# Fitting a nanobody to 3-hydroxyacyl-CoA dehydrogenase

A site that mixes oily side chains with charged ones poses a chemical problem: a binder must cover the oily patches without leaving charges cut off from both water and a partner. Here the site lies on a segment of 3-hydroxyacyl-CoA dehydrogenase from Betaproteobacteria, and the binder is a nanobody. Every structure is modelled, and every binding verdict is a prediction rather than a measurement.

Target: MSNFIVRKVAVLGAGVMGAQIAAHCVNAKVPVVLFDLPAKEGPKNGIVLKAIEGLKKLSPAPLGNKDDAACIEVANYDDHLELLKGCDLIIEA

Starting nanobody: EVKLVESGGGLVQPGGSLRLSCAASGFTGIFYVMGWYRQTPGKQRDLVADIRDSGRIVYGDSVKGRFTISRDNTKNTVYLQMNSLKPEDTAVYYCAALNIEGRIRLYWGQGTQVTVSS

Numbering is sequential along each chain. Changes are always in the binder and are made on the best design so far, initially the starting nanobody.

## Design 1

Problem: Y32 in CDR1 touches target L37 and Y77 and hydrogen-bonds to D78. R52 in CDR2 forms a salt bridge with target D78 and hydrogen-bonds to the Y77 and D78 backbone. Should Y to W at position 32 and R to K at position 52 go forward?

Solution: No; predicted binding is far weaker. No reliable complex emerges, so neither change can be singled out.

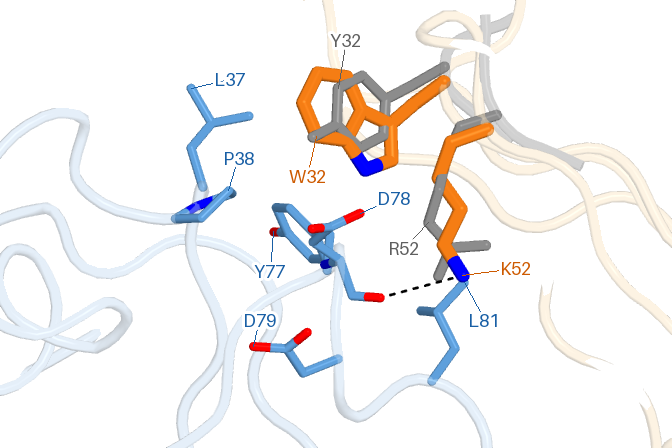
Y to W at 32 and R to K at 52, with old side chains gray, new ones orange, and target residues including L37, Y77 and D78 blue. Dashes in these pictures mark polar contacts in a single prediction; a bond that most other predictions lack is treated as absent in the text.

## Design 2

Problem: R56 in CDR2 pairs with target D79 and hydrogen-bonds to the D78 backbone. The backbone of L106 in CDR3 hydrogen-bonds to target E92. With R to N at position 56 and L to N at position 106, is binding tighter, looser or the same?

Solution: Much looser, by prediction. The model cannot place the binder with confidence, so contacts offer no explanation.

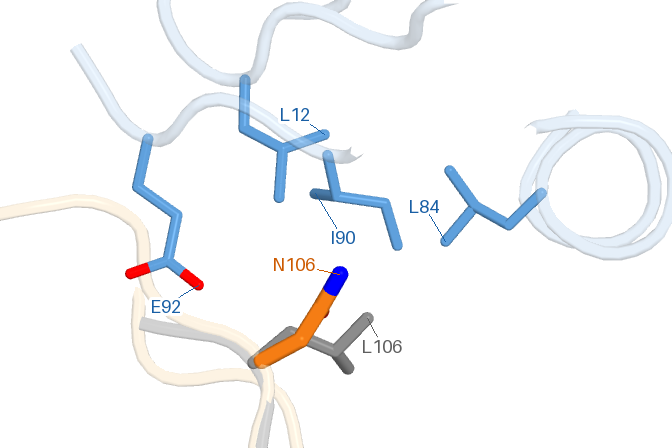
L to N at 106, overlaid on the earlier pose near target L12, I90 and E92.

## Design 3

Problem: R52 holds target D78, while I104 in CDR3 rests against target L12. Imagine R to T at position 52 and I to P at position 104. How would affinity compare?

Solution: Expected affinity is far lower, with no dependable pose. Short, neutral threonine may be unable to replace arginine's bonds.

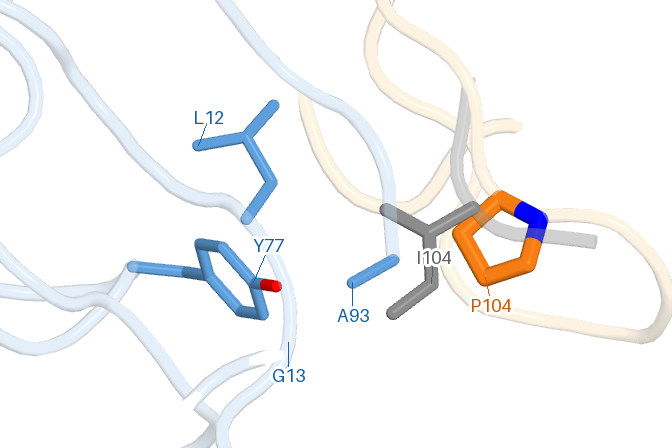
I to P at 104, overlaid on the earlier pose near target L12 and A93.

## Design 4

Problem: R52 pairs with target D78, and I100 in CDR3 touches target L37 and Y77. True or false: R to V at position 52 with I to V at position 100 loosens binding.

Solution: True, it is predicted to bind less tightly. The new contacts are uncertain, though both shortened side chains could fall short of their partners.

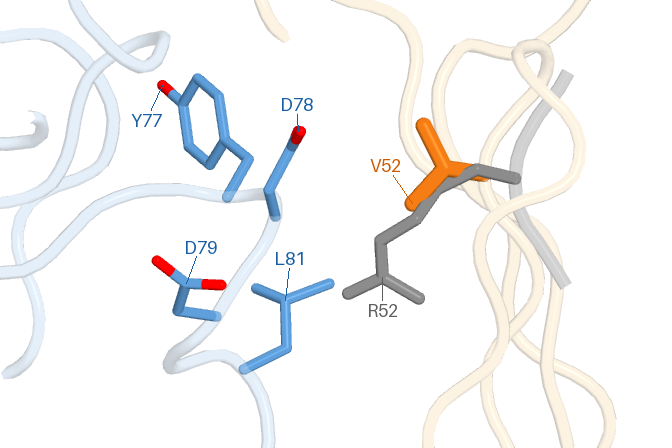
R to V at 52, near target Y77 and D78.

## Design 5

Problem: R103 in CDR3 makes no lasting target contact, and I104 touches target L12. Should R to G at position 103 and I to P at position 104 go forward?

Solution: Yes; predicted binding improves greatly, and both are kept. P104 meets target L12 and A93, while framework D46 and L47 gain packing against target K85 and E82, respectively. Flexible glycine beside rigid proline may form a turn that seats the binder better, though their contributions cannot be separated.

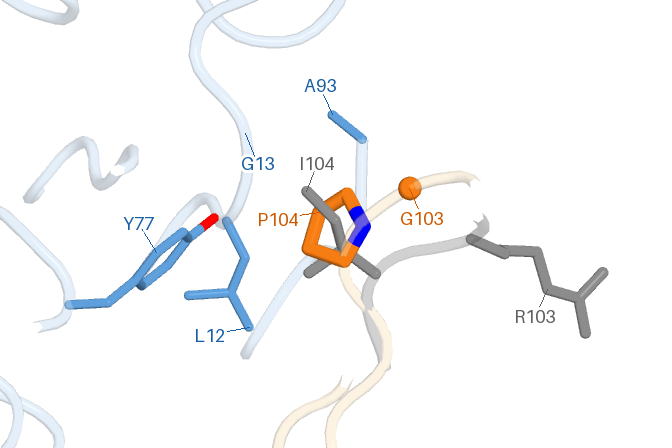
R to G at 103 and I to P at 104, with target L12 and A93.

## Design 6

Problem: R56 pairs with target D79, and L106 now lies against target L12 and I90. What is the verdict on R to F at position 56 with L to D at position 106: tighter, looser or the same?

Solution: Far looser in the model, which finds no convincing arrangement. Putting aspartate's charge against oily residues is a plausible cost.

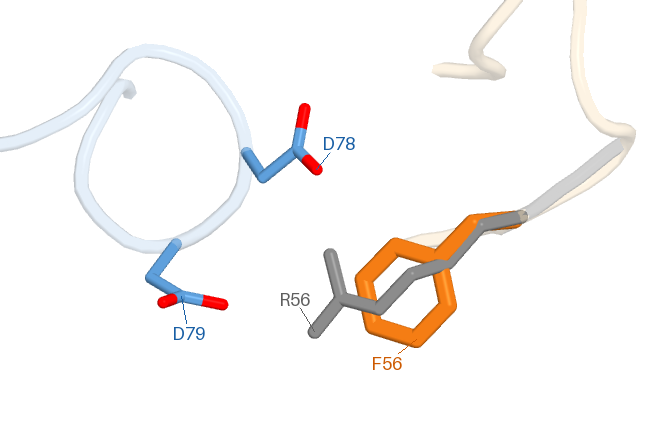
R to F at 56, overlaid on the earlier pose near target D78 and D79.

## Design 7

Problem: R52 bonds to target Y77 and D78, and L98 in CDR3 leans on the same Y77. How would affinity compare with R to Y at position 52 and L to F at position 98?

Solution: Computed affinity is much lower, and the pose is unresolved. Two new rings might crowd the space around target Y77.

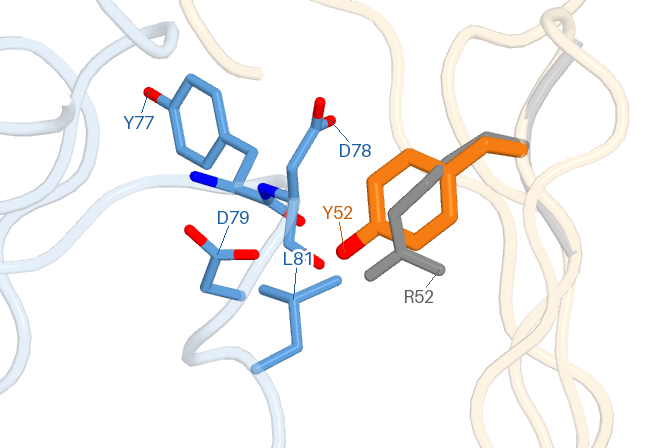
R to Y at 52, overlaid on the earlier pose near target Y77 and D78.

## Design 8

Problem: Y32 touches target L37, Y77 and D78, and R52 also engages D78. True or false: Y to H at position 32 with R to S at position 52 weakens binding.

Solution: True, and the predicted loss is large. No trustworthy pose shows why, but both changes shrink partners of target D78.

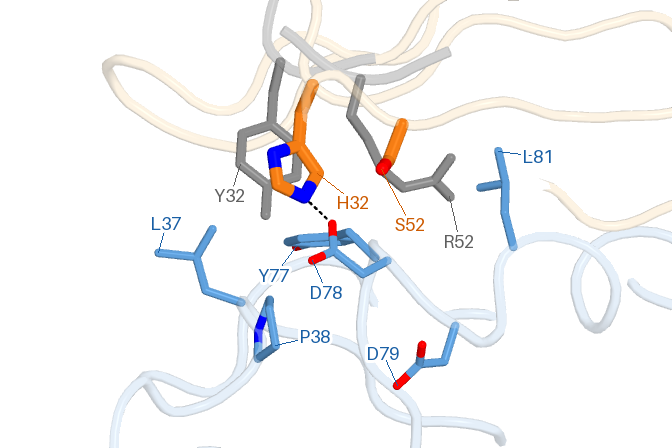
Y to H at 32 and R to S at 52, near target L37, Y77 and D78.

## Design 9

Problem: R56 bonds to the target's D78 backbone and D79 side chain. Should R to K at position 56 be adopted?

Solution: Yes; modelled binding improves, and lysine is kept. It preserves both interactions and adds packing against target D78, despite approaching the like charge of target K44. Its slimmer tip may fit this loop better.

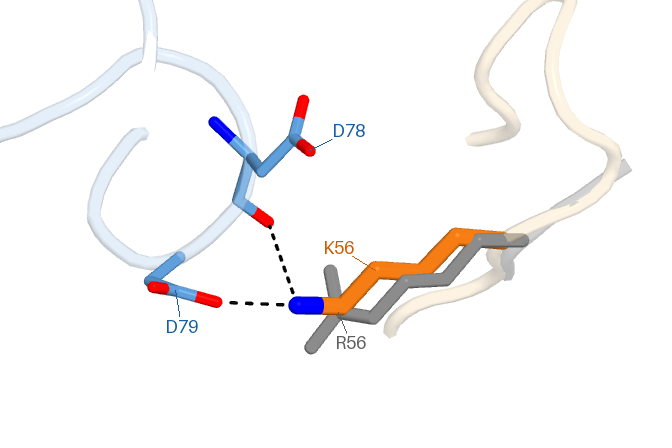
R to K at 56, near target D78 and D79.

## Design 10

Problem: R52 has its salt bridge to target D78, which V58 in CDR2 only grazes. Is binding tighter, looser or the same with R to K at position 52 and V to N at position 58?

Solution: Tighter, by prediction, and both carry forward. K52 still touches target D78 and bonds to its backbone, but gives up the salt bridge and the Y77 bond; binder K56 loses its D78 packing. N58 adds a hydrogen bond to the target's D78 backbone, which may compensate, although neither change is tested alone.

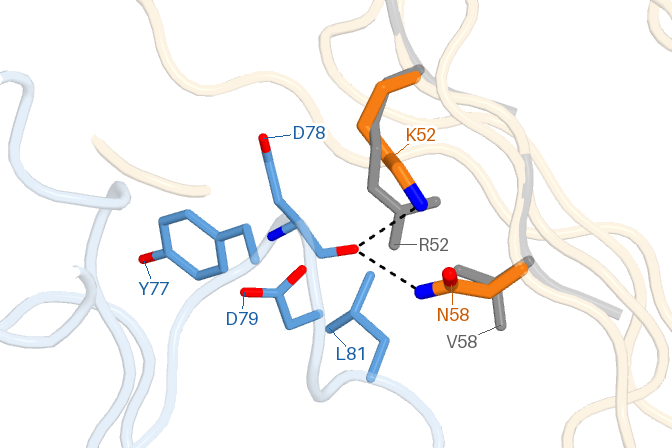
R to K at 52 and V to N at 58, near target Y77 and D78.

## Design 11

Problem: L98 touches target Y77, and R105 in CDR3 forms a salt bridge with target E92. Imagine L to E at position 98 and R to Y at position 105. Where would affinity stand?

Solution: It is predicted to fall far below that of the best design so far. The pose is uncertain, but charging an oily contact and removing an ion pair could both hurt.

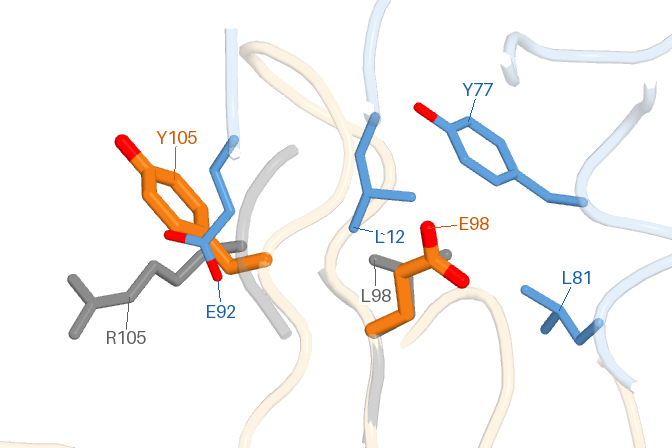
L to E at 98 and R to Y at 105, overlaid on the earlier pose near target Y77 and E92.

## Design 12

Problem: V33 in CDR1 touches target L81, and R105 pairs with target E92. True or false: V to I at position 33 with R to E at position 105 loosens binding.

Solution: True; computed binding is weaker. I33 adds contact with target Y77, but E105 hardly reaches target E92. Binder Y37 loses its hydrogen bond to the target's L81 backbone, and K56 its bridge to target D79. Repulsion between the glutamates may shift the binder.

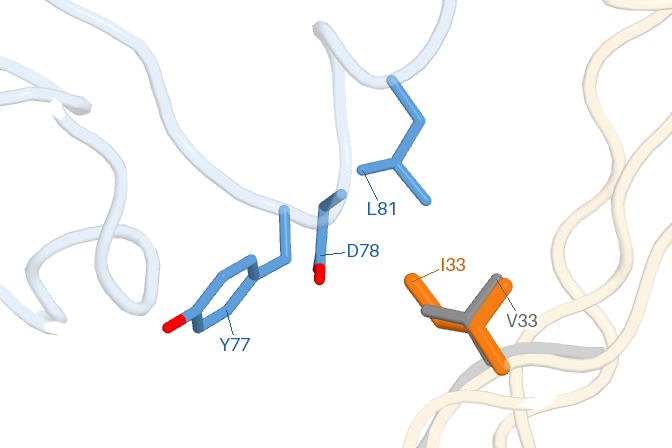
V to I at 33, near target Y77 and L81.

## Design 13

Problem: Y32 hydrogen-bonds to target D78, and P104 sits against target L12 and A93. Should Y to L at position 32 and P to L at position 104 advance?

Solution: No; expected binding drops sharply, with no settled pose. Losing tyrosine's hydroxyl or proline's constraint could be responsible.

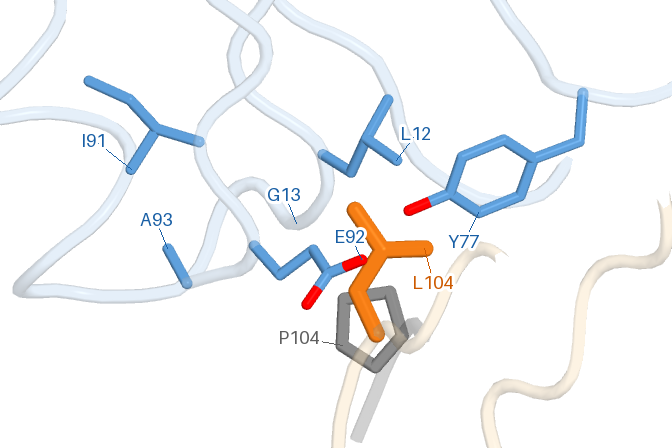
P to L at 104, overlaid on the earlier pose near target L12 and A93.

## Design 14

Problem: P104 and R105 together cover target L12, E92 and A93. Do P to L at position 104 and R to N at position 105 leave binding tighter, looser or the same?

Solution: Much looser, the model predicts, without defining the contacts. This design and the previous one share L104, which suggests, but does not prove, that proline matters.

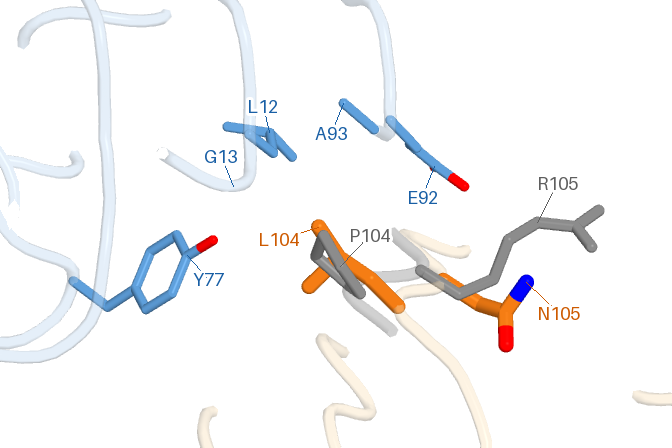
P to L at 104 and R to N at 105, near target L12, E92 and A93.

## Design 15

Problem: L106 nestles against target L12 and I90. If the only change is L to K at position 106, how does affinity compare?

Solution: Predicted affinity is far lower, and here one change is responsible. No reliable structure results, but this oily patch probably suits a charged side chain poorly.

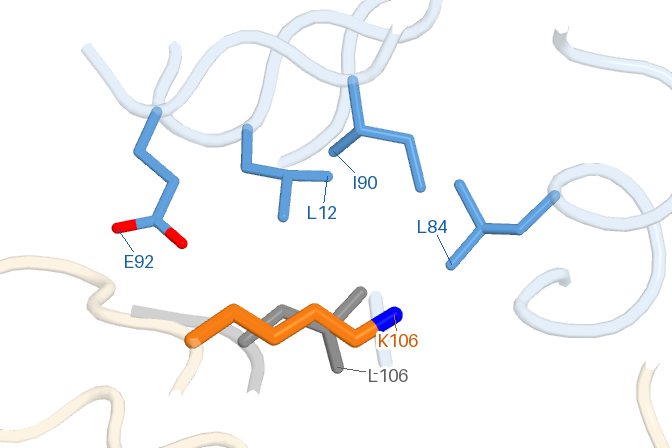
L to K at 106, near target L12, L84 and I90.

## Design 16

Problem: K56 pairs with target D79 near K44, and R105 with target E92. True or false: K to D at position 56 with R to T at position 105 weakens binding.

Solution: False; predicted binding is roughly equal, and the best design so far stays. Both salt bridges vanish: D56 approaches the like charge of target D78, and T105 only brushes target E92. The contacts do not readily explain this, though relieving repulsion from target K44 may help.

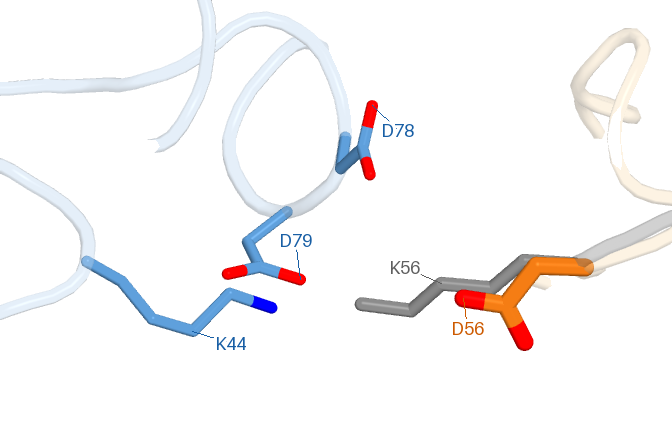
K to D at 56, near target K44, D78 and D79.

## Design 17

Problem: K52 bonds to the target's D78 backbone, and P104 touches target L12 and A93. Should K to I at position 52 and P to Y at position 104 go forward?

Solution: No; computed binding is far weaker, and the binder's placement is unclear. Isoleucine's side chain cannot hydrogen-bond, and bulky tyrosine may disrupt the loop.

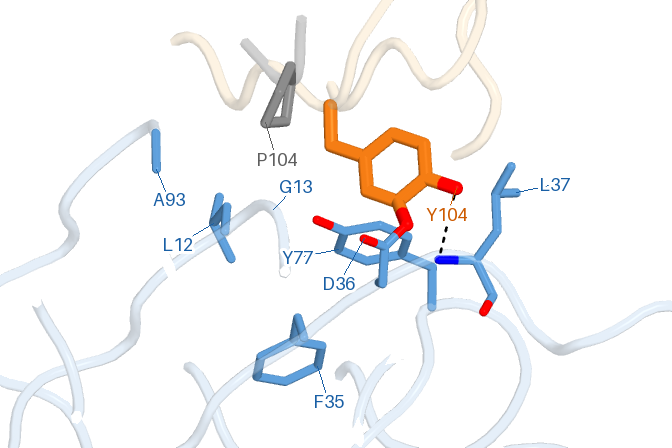
P to Y at 104, near target L12, Y77 and A93.

## What this target wants

The overall best is design 10, predicted to bind far better than the start, with a confidently modelled interface. It carries K52, K56, N58, G103 and P104.

Final nanobody: EVKLVESGGGLVQPGGSLRLSCAASGFTGIFYVMGWYRQTPGKQRDLVADIKDSGKINYGDSVKGRFTISRDNTKNTVYLQMNSLKPEDTAVYYCAALNIEGGPRLYWGQGTQVTVSS

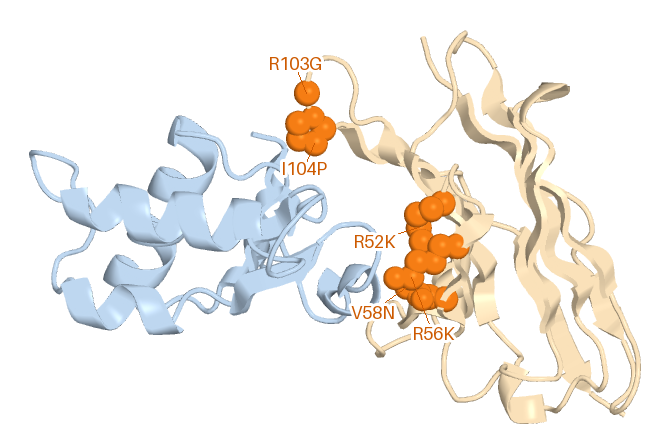
The final complex, with the target pale blue, the binder pale orange, and side chains that differ from the start as orange spheres.

The predictions favor nonpolar CDR3 contacts: L106 against target L12 and I90, L98 and I100 around target Y77, and P104, preceded by glycine, against target L12 and A93. Around target D78 they favor hydrogen-bond donors: tyrosine at 32, lysine or arginine at 52, and asparagine at 58. Binder V33 and framework Y37, Q44, D46 and L47 extend the interface over target L81, E82, K85 and G86.

Lysine is favored over arginine at 56, yet the salt bridges at 56 and 105 appear dispensable when replaced together. The clearest thing to avoid is charge at 106. Paired changes also argue, less directly, against neutral residues at 52, glutamate at 98 or 105, and replacing Y32 or P104.